# Editing a nanobody against FliS

Our target was the flagellar secretion chaperone FliS from Nitrospirota.

Target sequence: MKNEAVTQYRENNIASASPEETVLMLYNGAIKFLRDALGEVGRNTENKIILIDKSLKIIEYLQSCLNMEKGGEIAHNLNDLYDYIMVQITRANFKNDATMINEVIRLLLPIRDAWAEICRKGSRKPSPLPYGGKSEEAQSTKKIAVSV

Starting nanobody, numbered sequentially rather than by an antibody scheme: QVQLVESGGGSVQAGGSLRLSCAASGYTSSITGYGWFRQAPGKEREGVAALNIRAGETYYADSVKGRFTVSLDNAKNTVYLQMNSLKPEDTALYYCAAAVGKRKYAVFYPNNAYWGQGTQVTVSA

The two are predicted to dock like this:
Amino acid sequence: MKNEAVTQYRENNIASASPEETVLMLYNGAIKFLRDALGEVGRNTENKIILIDKSLKIIEYLQSCLNMEKGGEIAHNLNDLYDYIMVQITRANFKNDATMINEVIRLLLPIRDAWAEICRKGSRKPSPLPYGGKSEEAQSTKKIAVSV
Amino acid sequence: QVQLVESGGGSVQAGGSLRLSCAASGYTSSITGYGWFRQAPGKEREGVAALNIRAGETYYADSVKGRFTVSLDNAKNTVYLQMNSLKPEDTALYYCAAAVGKRKYAVFYPNNAYWGQGTQVTVSA
Repeated sequence: MKNEAVTQYRENNIASASPEETVLMLYNGAIKFLRDALGEVGRNTENKIILIDKSLKIIEYLQSCLNMEKGGEIAHNLNDLYDYIMVQITRANFKNDATMINEVIRLLLPIRDAWAEICRKGSRKPSPLPYGGKSEEAQSTKKIAVSV
Repeated sequence: QVQLVESGGGSVQAGGSLRLSCAASGYTSSITGYGWFRQAPGKEREGVAALNIRAGETYYADSVKGRFTVSLDNAKNTVYLQMNSLKPEDTALYYCAAAVGKRKYAVFYPNNAYWGQGTQVTVSA
């Protein structure tokens, strides 16, 4: 199944983004969809569910791109954190609970901010990185990780 | 296609118990999770309990936690909702839903998840 939310976001932003910037854009997208979903709680339940699921799909993609072989303890910790986040997203959605949606956003923000700092530094990244250690040529310079 | 048939609803006094069943048929290998939802008169449909098959997790509304238990008999493709210590506010039409796809975490869509026709639960004071 193609991850339409990730595909749409990547296609709209791929022209100049580094791999790190692509990860940052995915975090921003996941957070934006959750914030938009907050606006729909109590107003349009179907649209809220669609927006939540777009965010969930972004997190699924980020998890699938982790370099578990070369990313070390950081990749394993992120993998577990992504499972936790996806559980909380599905619980928040099931409960239609705006407070829980906000708590998921609060979990994502520090991680997003860490990627923003990496992007600001222009970044030589330490090896191993949770998404690094693989690359592909011209088209792949527009992707974060190609582990799938 | 997936079809869902609920049964086990009825009337009970407060403090009583009921067990709802939802038998799934059709292309059940595509199901990633089952959910129980309810709708009281004048209220929106709300999630009651869900079971996420691949993730191995159950979810409960705060109002039913500790009183209701969702379970699955995978051999029979039948999901159950055991409802104990029933209260008048549990009165509602109870729906079974299935989420389908290839994902680890189930998402229930009102308009494109599979839903049963519902079974009435009435709890008198």

Every structure and outcome here was computed, and none was measured.

## 1. Candidate K104H

Scoring K104H suggested much poorer predicted binding to the target. In the starting design, this CDR3 lysine formed a salt bridge with the target's D83. Histidine is shorter and mostly uncharged at neutral pH, so it was probably a poor substitute. The variant could not be placed reliably on the target, leaving its contacts unknown. We kept the starting design.

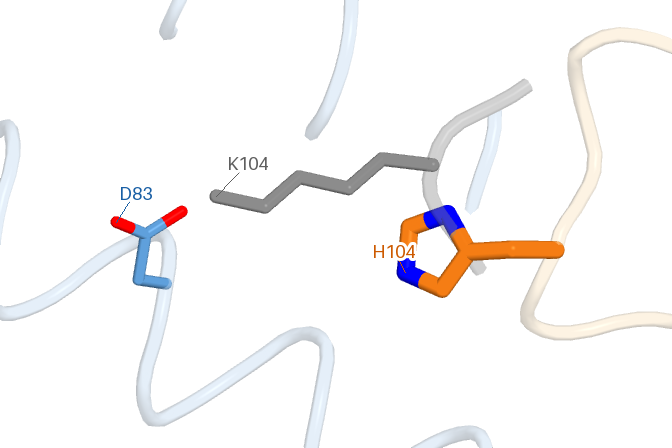
K104H near the target's D83, with the variant laid onto the earlier pose, the old side chain gray, the new one orange and target residues blue. These views use one predicted model apiece and draw its polar contacts as dashes; the text goes by what most predictions agree on, which may be fewer bonds.

## 2. Candidate Y59I/V107I/N111G

Against the target, Y59I/V107I/N111G was predicted to perform better than the running best. In CDR2, I59 kept the tyrosine's contacts with the target's T90, R91 and F94 and added K95, while neighboring T58 gained a backbone hydrogen bond to R91. In CDR3, the larger I107 reached the target's L56 as well as D53, and G111 gave up a hydrogen bond to E46.

Better nonpolar packing may have outweighed that loss, though we could not credit any one edit. All three were carried forward.

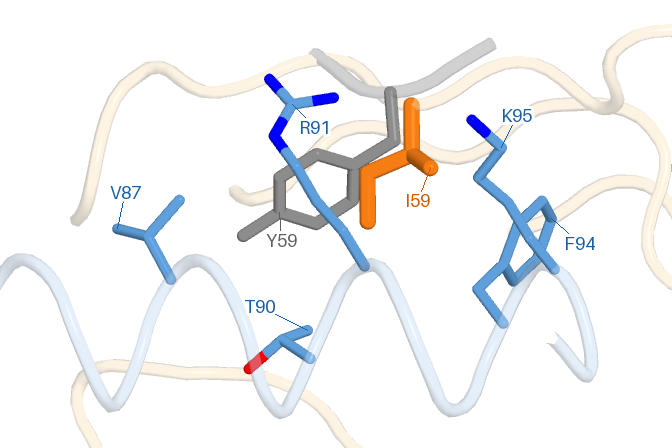
Y59I beside the target's V87, T90, R91, F94 and K95.

## 3. Candidate T58S/I59F/Y105Q

The modeled complex suggested that T58S/I59F/Y105Q greatly loosened binding relative to the running best. S58 lost the backbone hydrogen bond to the target's R91, and F59 traded K95 for V87. In CDR3, Q105 kept the tyrosine's contacts with the target's M86 and V87, added L56 and hydrogen-bonded to T90.

So new contacts were no guarantee of improvement. Glutamine may have covered that greasy patch less well than a ring, but the CDR2 edits could equally have been responsible. We kept none of them.

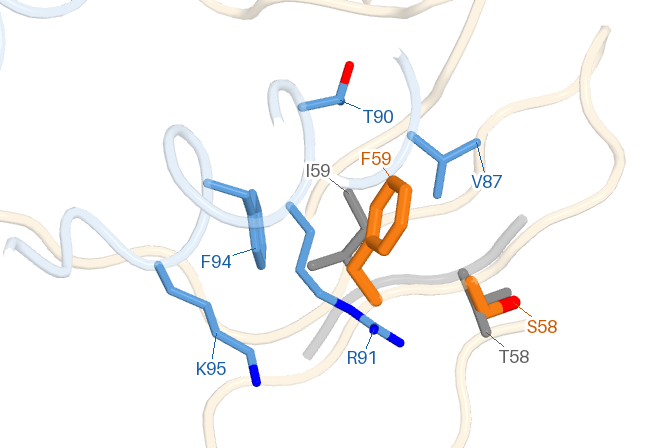
I59F and T58S with the target's V87, T90, R91, F94 and K95.

## 4. Candidate E57Y

The E57Y variant's predicted affinity was higher than that of the running best. This CDR2 glutamate had rested against the target's V87 and formed a salt bridge with R91. Tyrosine gave up the bridge, stayed on V87 and hydrogen-bonded to T90. The binder's Y105 also gained packing against L56 and D83, although I59 slipped off T90.

A ring with a hydroxyl apparently suited this partly nonpolar, partly polar spot better than a charge did. E57Y joined the running best.

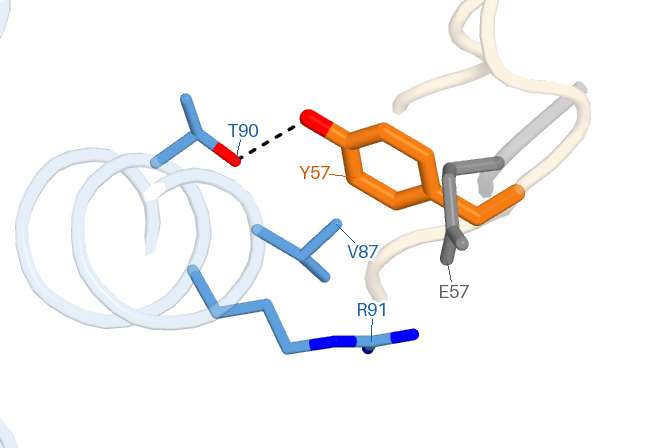
E57Y next to the target's V87, T90 and R91.

## 5. Candidate Y105F/I107Y/Y109M

The Y105F/I107Y/Y109M change was predicted to hurt binding badly. All three edits lay in CDR3. F105 preserved the packing and gained a backbone hydrogen bond to the target's T90, but had no hydroxyl for D83. Y107 lost touch with the target's D53, while M109 stayed against D53 but lost its hydrogen bond there and the contact with I49. The binder's Y57 also lost its bond to T90.

Weaker polar anchoring was one plausible explanation, and crowding at position 107 another. The running best stood.

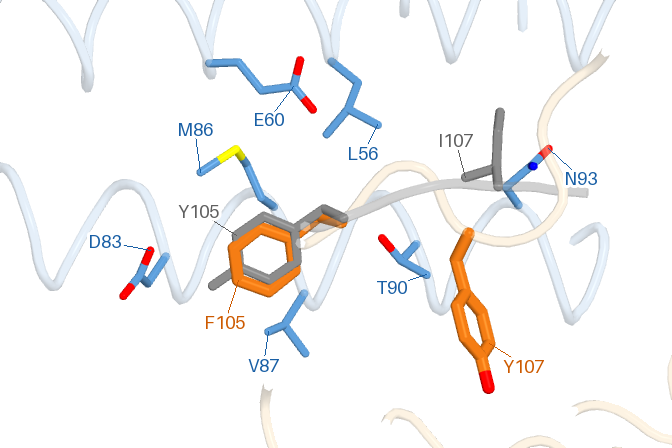
Y105F and I107Y among the target's L56, E60, D83, M86, V87, T90 and N93.

## 6. Candidate Y57I/I59Y/R103G

Scoring Y57I/I59Y/R103G pointed to far poorer predicted binding. The CDR3 arginine had formed salt bridges with the target's D53 and E60, despite lying against the like-charged K57. Glycine only grazed E60. In CDR2, I57 kept the target's V87 but could not hydrogen-bond to T90, Y59 swapped K95 for T90, and T58 lost its backbone bond to R91.

Removing a positive charge from between acidic residues looked costly, though CDR2 had been disturbed too. We set this candidate aside.

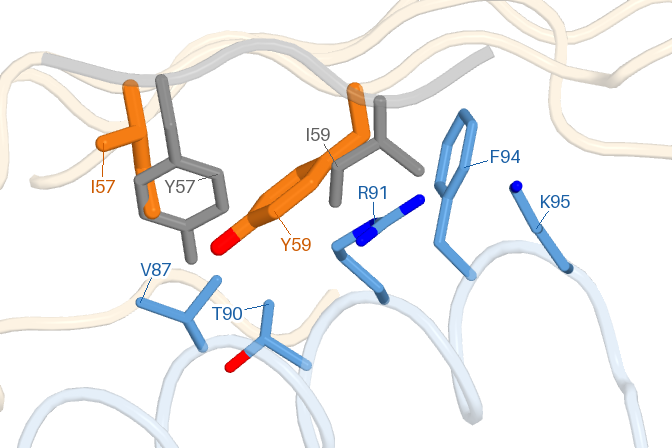
I59Y and Y57I facing the target's V87, T90, R91, F94 and K95.

## 7. Candidate Y57T

Against the target, Y57T was expected to perform worse than the running best. Threonine only brushed the target's V87 and R91, and the hydrogen bond to T90 disappeared. The binder's Y105 also shifted away from L56 and lost packing against D83.

This single edit told us that a hydroxyl alone was not enough, probably because tyrosine's ring supplied both reach and packing surface. Y57 stayed.

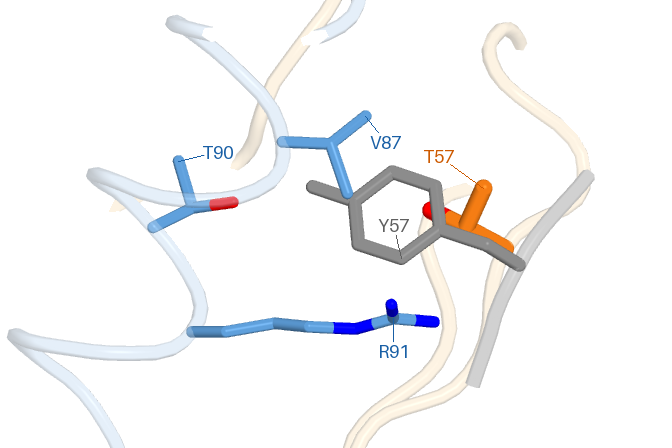
Y57T with the target's V87, T90 and R91.

## 8. Candidate I59P/R103Q/F108I

In the modeled complex, I59P/R103Q/F108I loosened binding relative to the running best. P59 held on to the target's F94 but lost R91 and K95, and the hydrogen bonds from the binder's Y57 and T58 vanished. Neutral Q103 could not sustain the salt bridges to the target's D53 and E60. Position 108, in CDR3, was only marginally in contact before or after.

Proline may have distorted the CDR2 backbone, but we could not separate that from the lost charge. Nothing was carried forward.

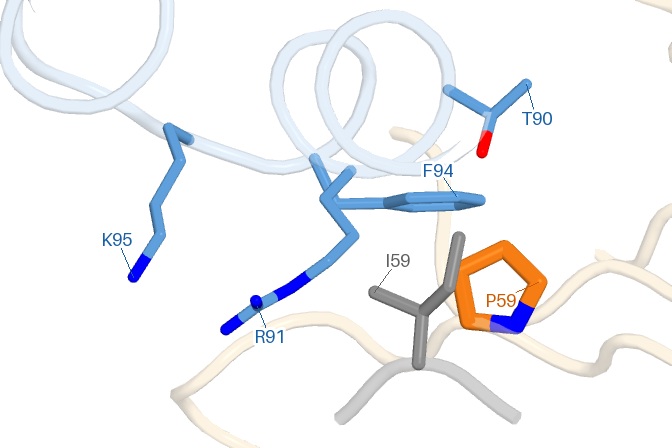
I59P alongside the target's T90, R91, F94 and K95.

## 9. Candidate T32N/K102P/Y109L

Compared with the running best, T32N/K102P/Y109L had higher predicted affinity. Neither position 32 in CDR1 nor position 102 in CDR3 made lasting contact with the target, before or after. L109 still lay against the target's D53, but gave up the hydrogen bond to it and the contact with I49. Meanwhile, the binder's P110 picked up I49, I59 regained T90 and I107 left D53.

These contacts did not really explain the gain. Proline might have stiffened CDR3 in a useful shape, but that was conjecture. All three edits entered the running best.

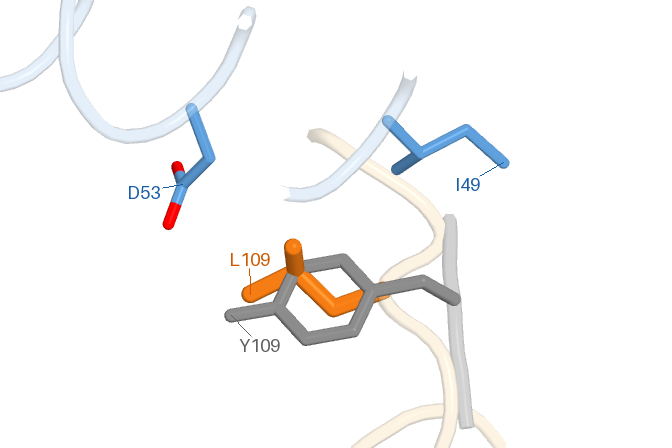
Y109L near the target's I49 and D53.

## 10. Candidate I59E/A106I/P110V

The I59E/A106I/P110V change hurt binding in the prediction. E59 formed salt bridges with the target's R91 and K95, but lost T90, and the binder's T58 lost its backbone bond to R91. In CDR3, I106 merely skimmed T90, as alanine had. V110 gained a backbone hydrogen bond to the target's E46 while abandoning I49 and I50.

Exposed salt bridges compete with water, and these perhaps could not repay the lost packing. We kept the running best.

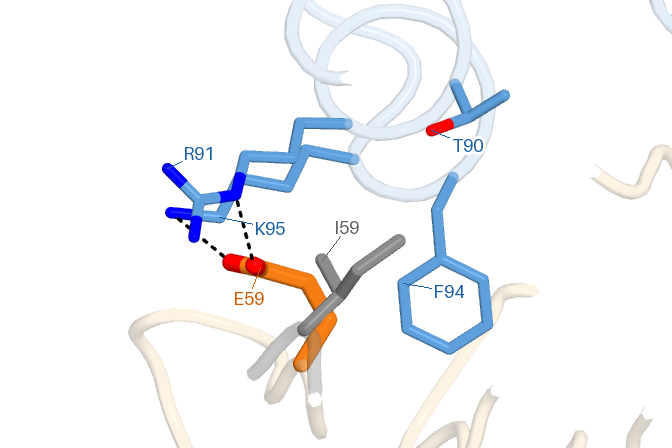
I59E with the target's T90, R91, F94 and K95.

## 11. Candidate Y57I/I59Y/I107V

Scoring Y57I/I59Y/I107V suggested poorer predicted binding. I57 again lacked the hydrogen bond to the target's T90. Y59 supplied one instead but lost K95, and the binder's T58 again lost its bond to R91. Where I107 had nestled against the target's L56, T90 and N93, the shorter valine made only glancing contacts.

The result was consistent with a preference for isoleucine at 59 and 107, without isolating either. The edits were dropped.

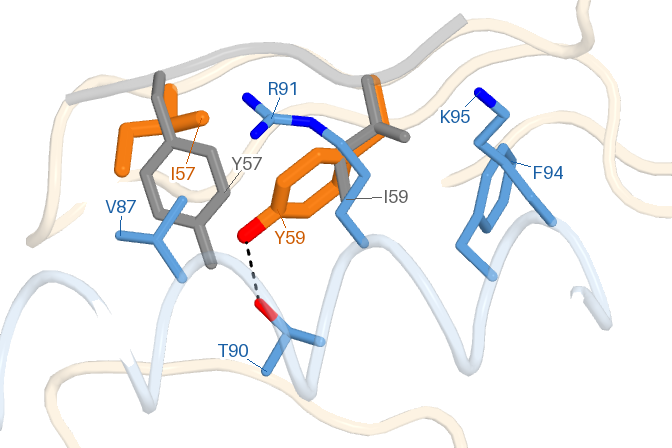
I59Y and Y57I shown against the target's V87, T90, R91, F94 and K95.

## 12. Candidate Y57K/Y105F/L109I

Against the target, Y57K/Y105F/L109I was predicted to perform far worse than the running best. The binder's new K57 touched the target's V87 but lost the hydrogen bond to T90, and brought a positive charge into the neighborhood of R91. F105 lost L56 and D83, hydrogen bond included, while gaining T90. I109 sat against the target's D53 as leucine had.

Both candidates containing Y105F had now fared very poorly, suggesting that the hydroxyl mattered, although both carried other edits. The running best was unchanged.

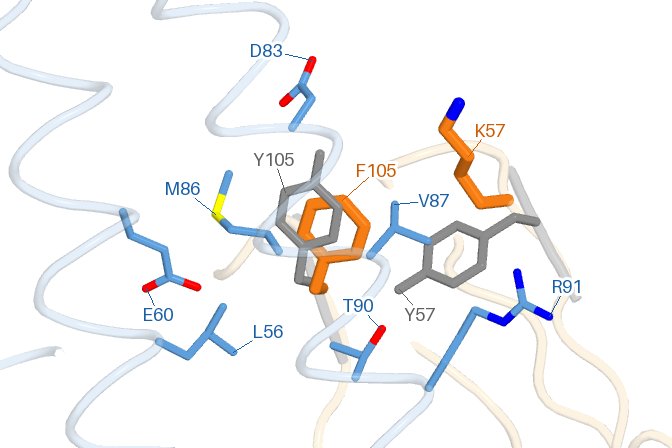
Y105F and Y57K among the target's L56, E60, D83, M86, V87, T90 and R91.

## 13. Candidate I107F

The modeled complex suggested that I107F loosened binding relative to the running best. Phenylalanine kept only the target's T90, losing L56 and N93. Elsewhere in CDR3, K104 lost its salt bridge to the target's D83, and P110 left E46.

Like tyrosine earlier, the ring failed to fill the site, and its bulk may have displaced the loop. We retained I107.

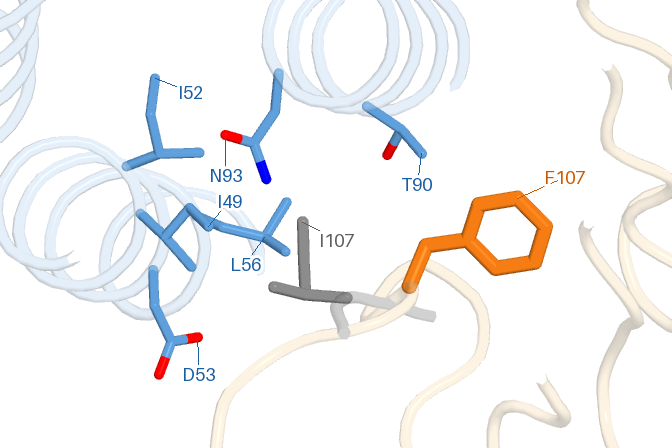
I107F surrounded by the target's I49, I52, D53, L56, T90 and N93.

## 14. Candidate F108P

The F108P variant's computed affinity was lower than that of the running best. By this stage, the binder's F108 lay against the target's F94, which proline hardly reached. The binder's I107 moved onto F94, but Y57 lost its hydrogen bond to T90 and K104 its salt bridge to D83.

Removing the aromatic contact and constraining the backbone could each have unsettled the interface. F108 stayed.

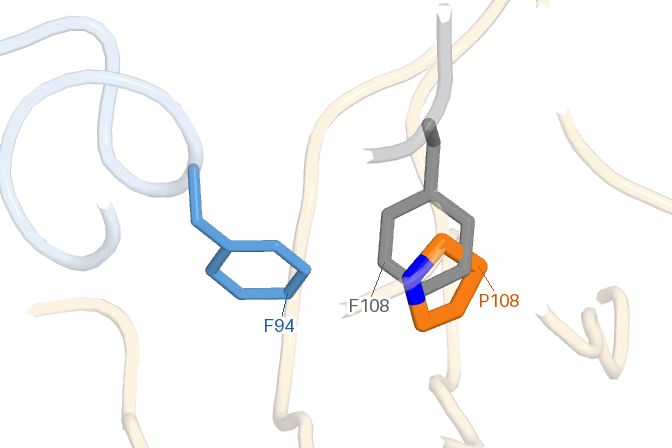
F108P beside the target's F94.

## 15. Candidate T58V

The T58V change was predicted to be about neutral for binding. Valine preserved this CDR2 position's backbone hydrogen bond to the target's R91. It shares threonine's branched shape, which the serine tried earlier lacked, so shape may have mattered more than the hydroxyl. With no clear gain, we kept T58.

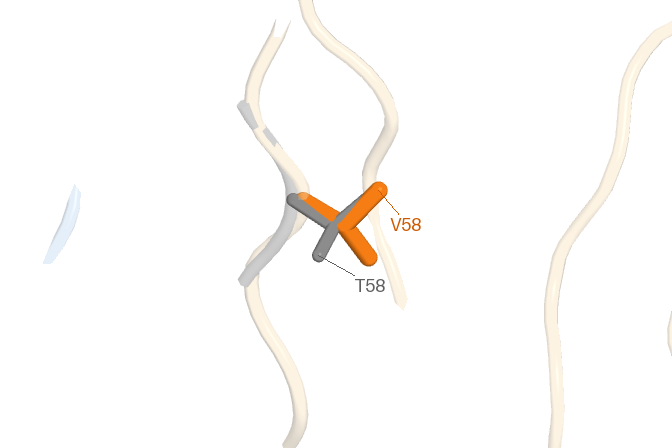
T58V, with no target residue close enough to be drawn.

## What the predictions favor

The overall best was candidate 9, carrying T32N/E57Y/Y59I/K102P/V107I/Y109L/N111G. It had a confidently modeled interface and far better predicted binding than the starting design.

Final sequence: QVQLVESGGGSVQAGGSLRLSCAASGYTSSINGYGWFRQAPGKEREGVAALNIRAGYTIYADSVKGRFTVSLDNAKNTVYLQMNSLKPEDTALYYCAAAVGPRKYAIFLPGNAYWGQGTQVTVSA

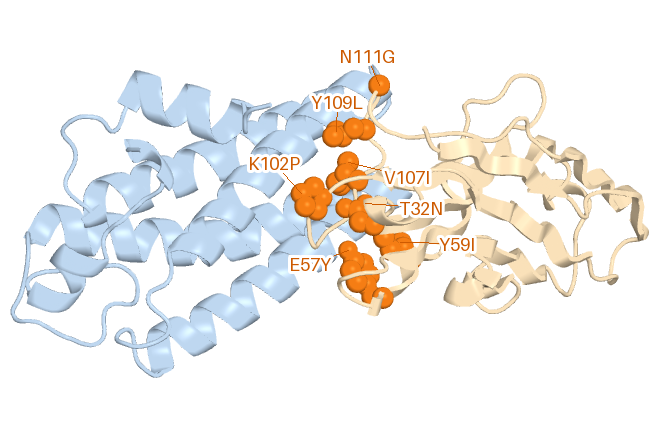
The whole final complex, with the target pale blue, the binder pale orange and side chains that differ from the start as orange spheres.

So what did this largely helical face of FliS want? The predictions favored positive charges opposite its acids, with the binder's R103 meeting D53 and E60, and K104 meeting D83. They favored tyrosines that could both pack and hydrogen-bond: the binder's Y57 at V87 and T90, and Y105 over L56, M86 and V87 with its hydroxyl at D83.

Around those anchors, the models preferred well-fitted nonpolar side chains. The binder's I59 and F108, with framework F37 and CDR2's A50, gathered around the target's F94. The binder's I107 fitted against L56, T90 and N93, and P110 covered E46, I49 and I50. The binder's position 58 accepted threonine or valine and bonded to R91 through its backbone, while framework D62 paired with K95.

Single edits argued against histidine at the binder's 104, threonine at 57, phenylalanine at 107 and proline at 108. Combined edits cautioned, less directly, against removing the charge at 103 or the hydroxyl at 105, and against trading packing at 59 and 110 for new polar bonds.